# Designing a minibinder against a Thermotogae thioesterase-like protein

The target is a fluoroacetyl-CoA-specific thioesterase-like domain-containing protein from Thermotogae.

Target sequence: MKLGELAGMTRSFEISINDSSMRWAETPAGESLDLVSTSGLLRVIHECSFSVLEDYLSHEMLAVVVRTEITHVAPLKMGEGVTVEMEVQCPRDDVLVFMGKIACRGKQKAFFSTERRIVNVEQLGRKLSEEN

Starting minibinder: MEERLERLLLPPEELLNISEEEARALAERFARVAEEARGGEKAEEVNVEIVDSDYGPLRVIVVEVRFPDGKEFVANIVVDEREVKLRGIYWLN

Co-folded model of the target and the binder:
Amino acid sequence: MKLGELAGMTRSFEISINDSSMRWAETPAGESLDLVSTSGLLRVIHECSFSVLEDYLSHEMLAVVVRTEITHVAPLKMGEGVTVEMEVQCPRDDVLVFMGKIACRGKQKAFFSTERRIVNVEQLGRKLSEEN
Amino acid sequence: MEERLERLLLPPEELLNISEEEARALAERFARVAEEARGGEKAEEVNVEIVDSDYGPLRVIVVEVRFPDGKEFVANIVVDEREVKLRGIYWLN
Repeated sequence: MKLGELAGMTRSFEISINDSSMRWAETPAGESLDLVSTSGLLRVIHECSFSVLEDYLSHEMLAVVVRTEITHVAPLKMGEGVTVEMEVQCPRDDVLVFMGKIACRGKQKAFFSTERRIVNVEQLGRKLSEEN
Repeated sequence: MEERLERLLLPPEELLNISEEEARALAERFARVAEEARGGEKAEEVNVEIVDSDYGPLRVIVVEVRFPDGKEFVANIVVDEREVKLRGIYWLN
């Protein structure tokens, strides 16, 4: 029930995206623009959402992303400072939903939601073993 | 609340071509729903932003409703040529 204390919590992150693995690189023409890929934005969203819940998560539990939606509305260049804002909702004891937006100097770049399920590490390990 | 907000939505073509005045009127209606969710507390400020995608006919109409305690209700109306979806119903500090 301690995860329910996250319900309604808001967080704001000021970050720069500099990891080259987050750069859009599908074609040489696009690479010249030095843009953050949509998959890079997804990684940012997931990392930021985890940082919100991290201190509330016991070592025997995982917070698994099971669904993320993103509306990527504008290009973002690598290295620019962005603001990530999100609210946490807790519709069930074992479900967290993070909703928010990514902006750069006031221009909206993306809108998102991500759903995480809280699962026991040992129980999940047993389910994986049973697949065989 | 989400069901009430969905009934305020317009067809895709209308939202893709919505005027600022009409978008403002829509945001005010969203604000009335948010006020009811706050037990009737009056909003301090109602803002609307039309965010057009650089990637074609995709638009997010962002409705923001601020209350005196600093709490802000946000609703995102995502629209393209085929559909309208209400997304990102959330509250910010």

All structures and outcomes here come from computational prediction, and none has been tested experimentally.

## The binder's loops and second strand

Trial 1 makes L58A in a binder loop, where the leucine rests against target T71. The prediction is about the same, so the starting design remains the current lead. Alanine loses that contact, and binder S53 also loses its hydrogen bond and packing with target V73. These interactions appear dispensable here.

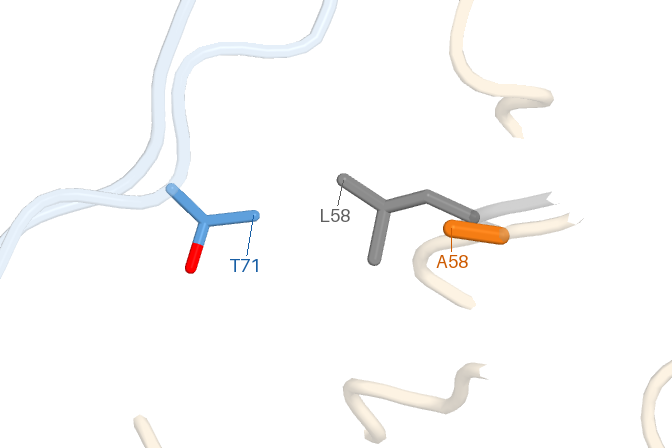
L58A beside target T71, with the old side chain in gray, the new one in orange and target residues in blue. In every panel, a dashed line is a polar contact in that particular model; the text goes by what most predictions agree on, which may be fewer bonds.

Trial 2 tests I89E in another loop, at a residue whose backbone hydrogen-bonds to target Q89. It scores level with the current lead and is not kept. The glutamate only grazes target M99 and the hydrogen bond is gone, suggesting that neither that bond nor the isoleucine side chain contributes much.

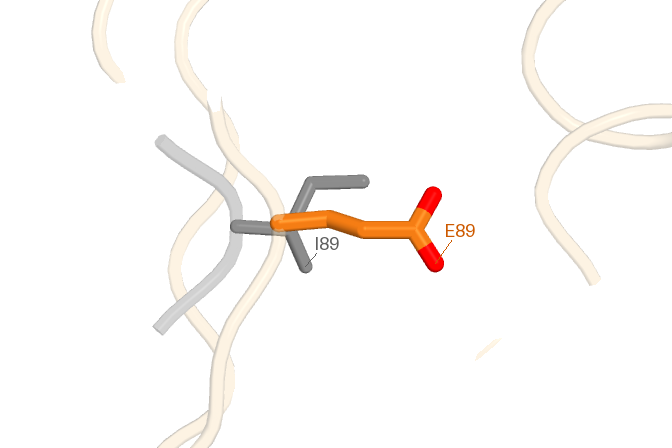
I89E, with no target residue near enough to draw.

In trial 3, I61V shortens a second-strand residue that has no consistent contact with the target. The calculation shows no real preference, and I61 stays. Valine makes no lasting contact either, and as another branched, strand-friendly residue it probably does the same structural job.

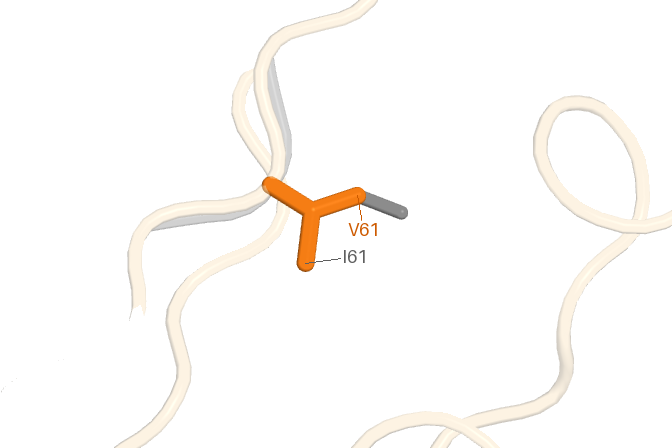
I61V, with no target residue in drawing range.

Trial 4 moves one position along with V62E, replacing a valine that lies against target F111. The mutation is predicted to strengthen binding, and this design becomes the current lead. E62 forms a salt bridge with target K101 and a hydrogen bond with target Q108. Elsewhere, binder L92 settles against target E85, while binder I89 loses its backbone hydrogen bond. The likely explanation is that a carboxylate serves the neighboring lysine and glutamine better than valine serves the aromatic ring.

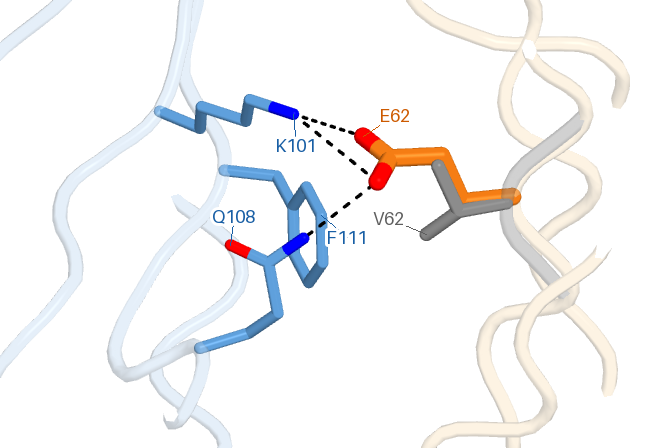
V62E with target K101, Q108 and F111.

## The strands facing target G8, K101 and E85

Trial 5 introduces K71Q in the binder's third strand, where the lysine just brushes target G8. It comes out behind in the prediction and is dropped. Glutamine has no persistent target contact, and binder I89 regains its backbone bond to target Q89. The contacts do not explain the setback.

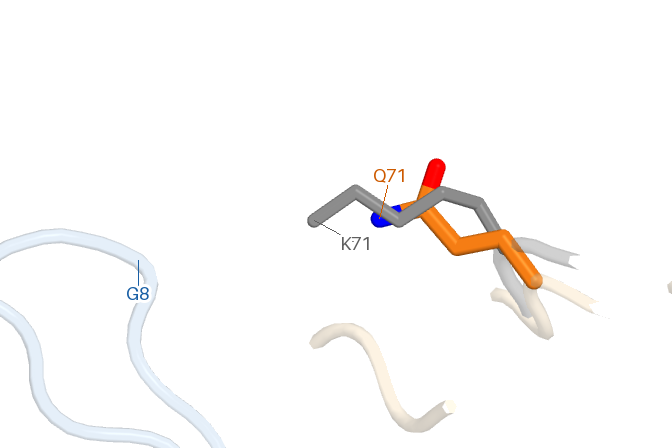
K71Q near target G8.

Trial 6 tries E62Q at the binder glutamate that pairs with target K101 and Q108. This scores far below the current lead, so E62 stays. The model cannot place the binder reliably, leaving no new contacts to interpret. Glutamine keeps nearly the same shape but is neutral, which points to the negative charge as important.

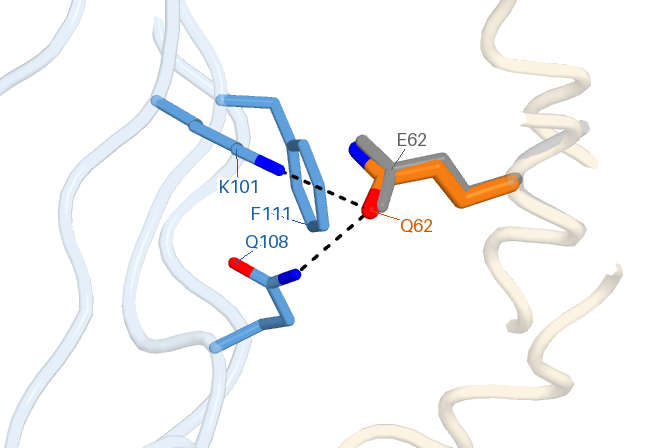
E62Q with target K101, Q108 and F111.

Trial 7 is L92K, in the binder's fifth strand, where leucine leans on target E85. The variant underperforms in silico and is set aside. Lysine does form a salt bridge with E85, but it also sits close to the positive charge of target K101. Binder Y90 gains a hydrogen bond to E85 and the I89 backbone bond returns, while binder N93 loses its bond to target T10. Repulsion from K101 may outweigh the gains, so check a new charge against all its neighbors.

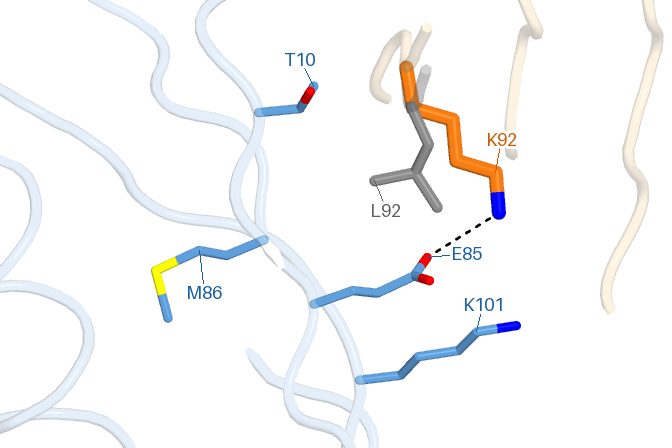
L92K among target T10, E85, M86 and K101.

Trial 8, E62A, removes the binder carboxylate that engages target K101 and Q108. It is disfavored by the calculation, and the current lead stands. Alanine holds no target contact, and the links from binder L92 to target E85 and binder N93 to target T10 disappear too. This again suggests that the glutamate helps seat the binder, though the contacts cannot say why alanine costs less than glutamine.

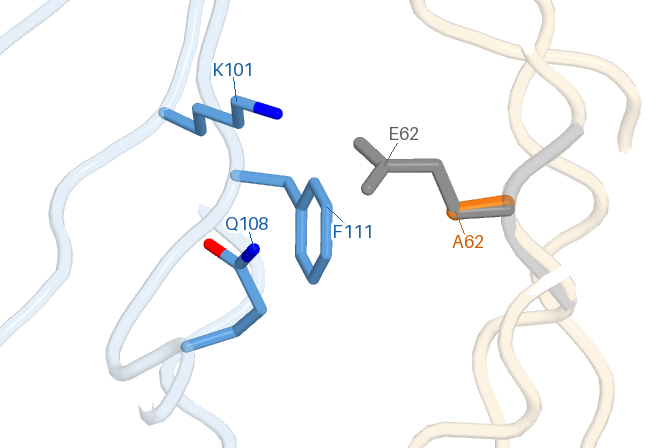
E62A with target K101, Q108 and F111.

## The loop at target V73 and the charged contacts

Trial 9 makes D54S. This binder loop aspartate shares a backbone-to-backbone hydrogen bond with target V73, rests against target A74 and P75, and forms a salt bridge with target K107. Predicted binding is essentially unchanged, and the mutation is not adopted. Serine keeps only the backbone bond, while binder V51 picks up contact with V73. The K107 salt bridge seems to add little.

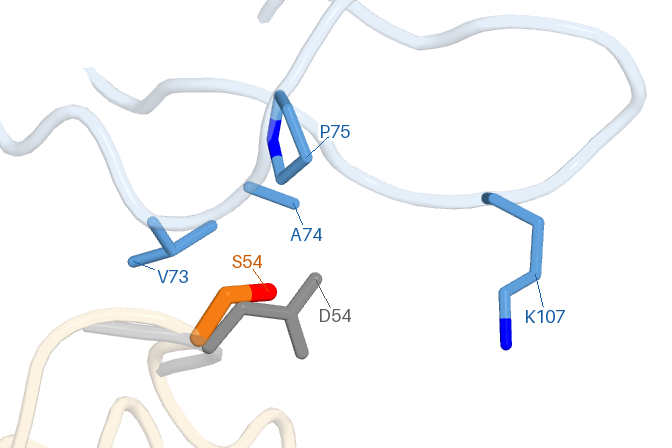
D54S beside target V73, A74, P75 and K107.

Trial 10 replaces the same aspartate, with its contacts to target V73, A74, P75 and K107, through D54A. The result is again a tie in the prediction, so D54 remains. Alanine behaves like serine, retaining the backbone bond as binder V51 meets V73. Whatever this position contributes probably comes through its main chain.

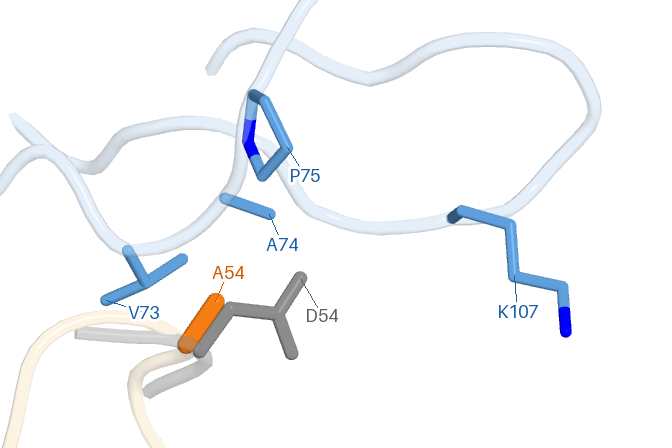
D54A beside target V73, A74, P75 and K107.

In trial 11, R87H changes a fourth-strand binder arginine that lies along target E69 and forms a salt bridge with it. The variant scores about even with the current lead and is not carried forward. Histidine instead touches target F112 and hydrogen-bonds to its backbone. Binder K85 takes over the pairing with E69, and binder V51 contacts target V73. The replacement interactions plausibly offset what is lost.

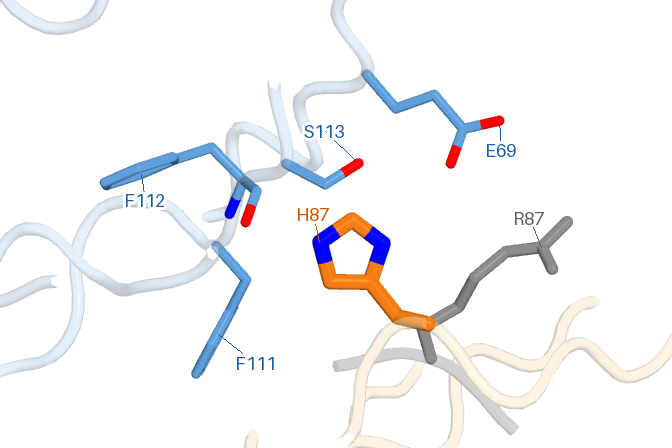
R87H with target E69, F111, F112 and S113.

Trial 12 reverses a charge with E62K, at the binder's partner for target K101 and Q108. It falls far behind in the prediction and is discarded. No trustworthy binding arrangement emerges. A lysine facing K101 would be expected to repel it, but neutral glutamine also fares very poorly, so the missing negative charge may be much of the problem.

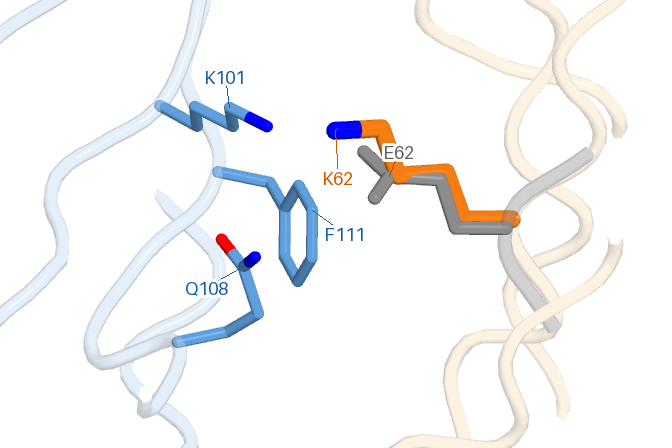
E62K with target K101, Q108 and F111.

## The surface around target F111 and M99

Trial 13 tests N76F in the binder's third strand, where asparagine sits against target F111. The mutation is predicted to weaken binding and is not kept. Phenylalanine still touches F111, but binder E62 loses its bond to target Q108, binder Y90 leaves target G100, and binder L92 shifts from target E85 to E87. Pairing aromatic rings is often useful, yet here the extra bulk seems to disturb the surrounding fit.

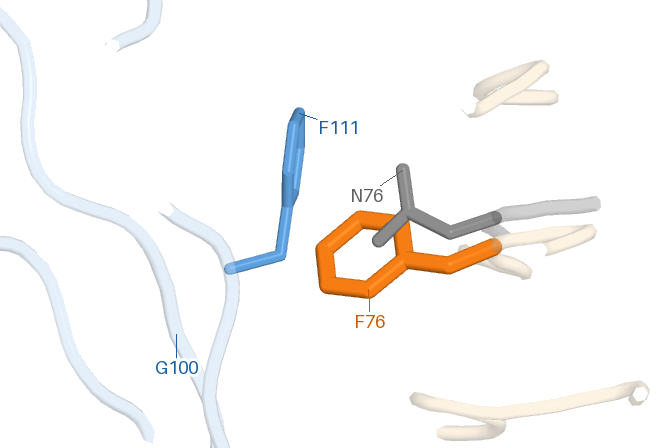
N76F near target G100 and F111.

Trial 14 is Y90H, at a fifth-strand binder tyrosine that covers target E87, M99 and G100. It scores below the current lead, so tyrosine stays. Histidine touches target E87, Q89 and M99 but misses G100. Also lost are the bond from binder E62 to target Q108, the contact of binder N76 with target F111, and the backbone bond from binder W91 to target E87. The smaller, more polar ring probably fills this patch less well and lets the binder shift.

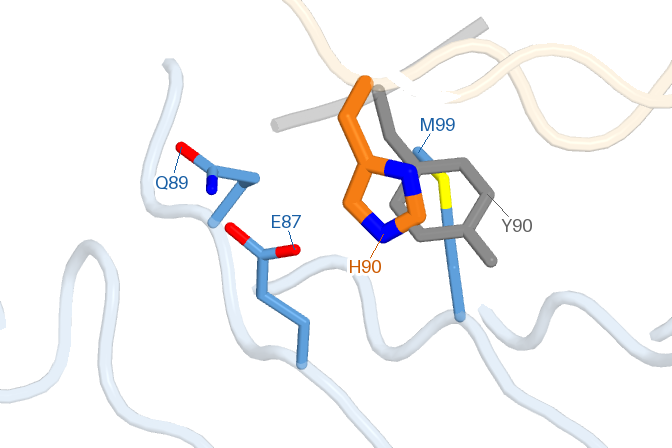
Y90H with target E87, Q89 and M99, showing the old binder superimposed on the new pose.

Trial 15 makes V51T in the binder's first strand, where valine contacts target Q108. The calculation disfavors it, and V51 is retained. Threonine reaches target V73, Q108 and F111, but binder E62 loses its bond to Q108, and binder N76 and L92 come away from target F111 and E85, respectively. Since the two side chains have similar shapes, the likely issue is placing a hydroxyl in largely nonpolar surroundings.

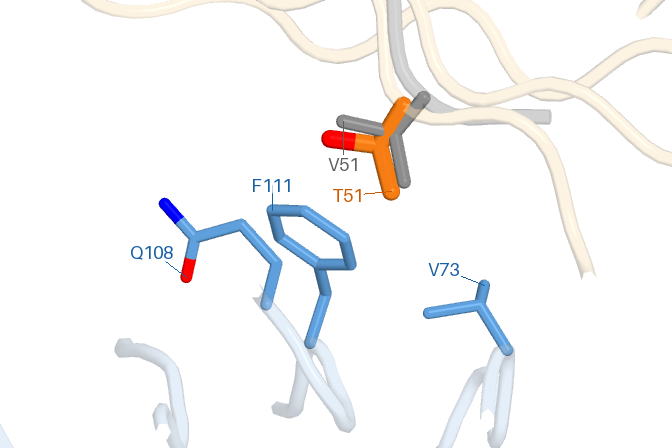
V51T among target V73, Q108 and F111.

## The loops and their supporting strands

Trial 16, Y55F, removes the hydroxyl from a binder loop tyrosine that lies across target H72, V73, A74 and P75. It outperforms the current lead in silico and takes its place, carrying E62 with it. Phenylalanine keeps the same partners, and binder V51 gains contact with V73. That contact also appears in trials with no predicted benefit, so it is unlikely to be the whole explanation. A purely hydrophobic ring may simply suit this mostly nonpolar loop better.

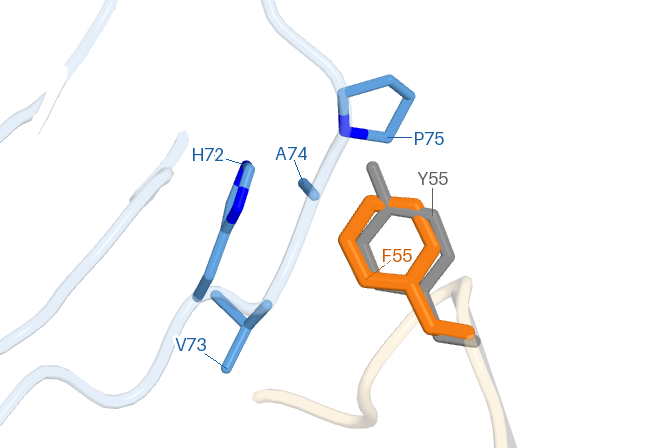
Y55F against target H72, V73, A74 and P75.

Trial 17 introduces I89P at a binder loop residue that now only skims target M99. It comes out far ahead in the prediction and becomes the current lead. Proline itself makes no stable contact with the target. Nearby, however, binder K85 forms a salt bridge with target E69, and binder R87 gains hydrogen bonds to target T71 and the backbone of target F111. Proline restricts the main chain, so it may hold the loop in a shape that positions the preceding strand well. That would also fit the lack of benefit from the more flexible glutamate here.

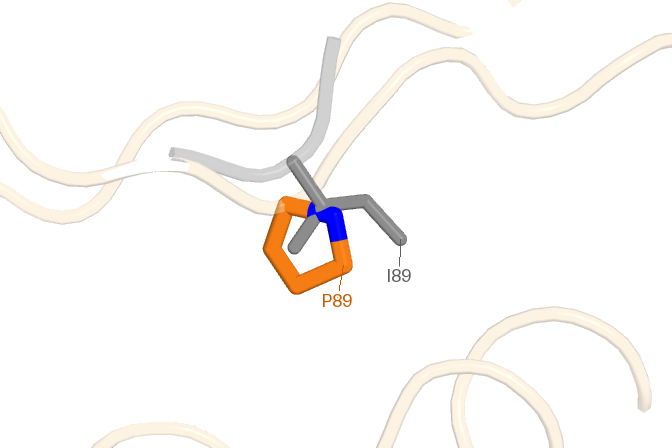
I89P, with no target residue close enough to show.

Trial 18 repeats I61V on this new background, where the binder isoleucine still has no regular target contact. The two designs are about equal in the calculation, and I61 stays. Valine also remains clear of the target, consistent with a position that tolerates either side chain.

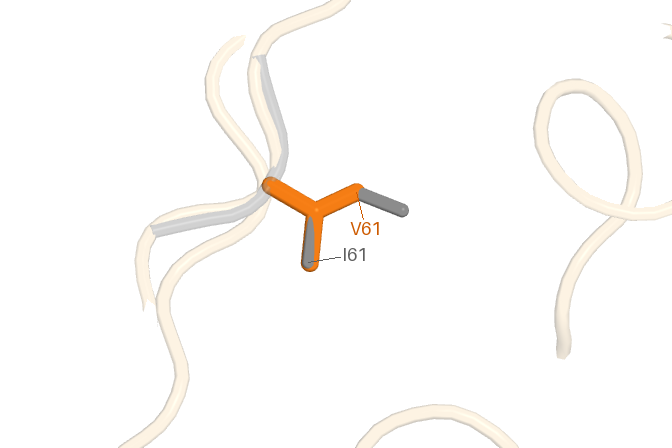
I61V, with no target residue nearby to draw.

## What the target asks of a binder

The best design overall is the one from trial 17, carrying Y55F, V62E and I89P. It scores far above the starting design and has a confidently predicted interface.

Final minibinder: MEERLERLLLPPEELLNISEEEARALAERFARVAEEARGGEKAEEVNVEIVDSDFGPLRVIEVEVRFPDGKEFVANIVVDEREVKLRGPYWLN

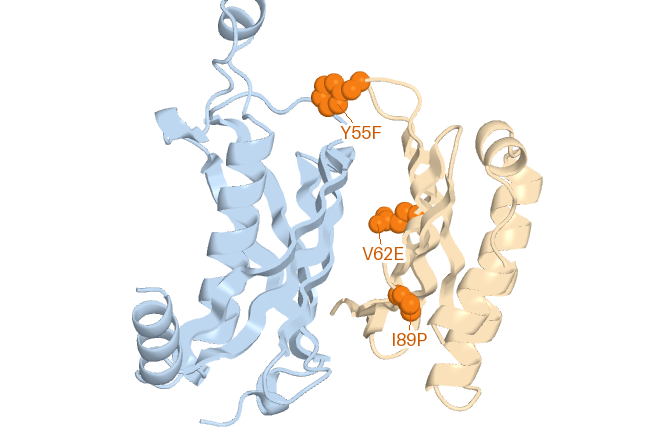
The whole final complex, with the target in pale blue, the binder in pale orange and side chains that differ from the start as orange spheres.

The predictions favor a glutamate at binder position 62, facing target K101 and Q108, with binder E64 also pairing with K101. They favor a hydrophobic aromatic ring at binder 55 against the target's H72 to P75 stretch. Around target F111, they prefer modest side chains, with nonpolar valine at binder 51 and asparagine at binder 76, alongside the untested V60.

Further along the binder, the calculations favor tyrosine at 90 over target E87, M99 and G100, and leucine at 92 against target E85 and M86. Proline at binder 89 appears to help by shaping the backbone, with binder K85 and R87 engaging target E69. Binder positions 54, 58 and 61 tolerate the substitutions tried, as does 87 before the proline is added.

The changes to avoid, according to the predictions, are removing or reversing the charge at binder 62, placing a lysine near target K101, crowding target F111 from binder 76, adding a hydroxyl at binder 51 and shrinking the ring at binder 90. Keeping binder K71 is also favored, although its contacts do not reveal why.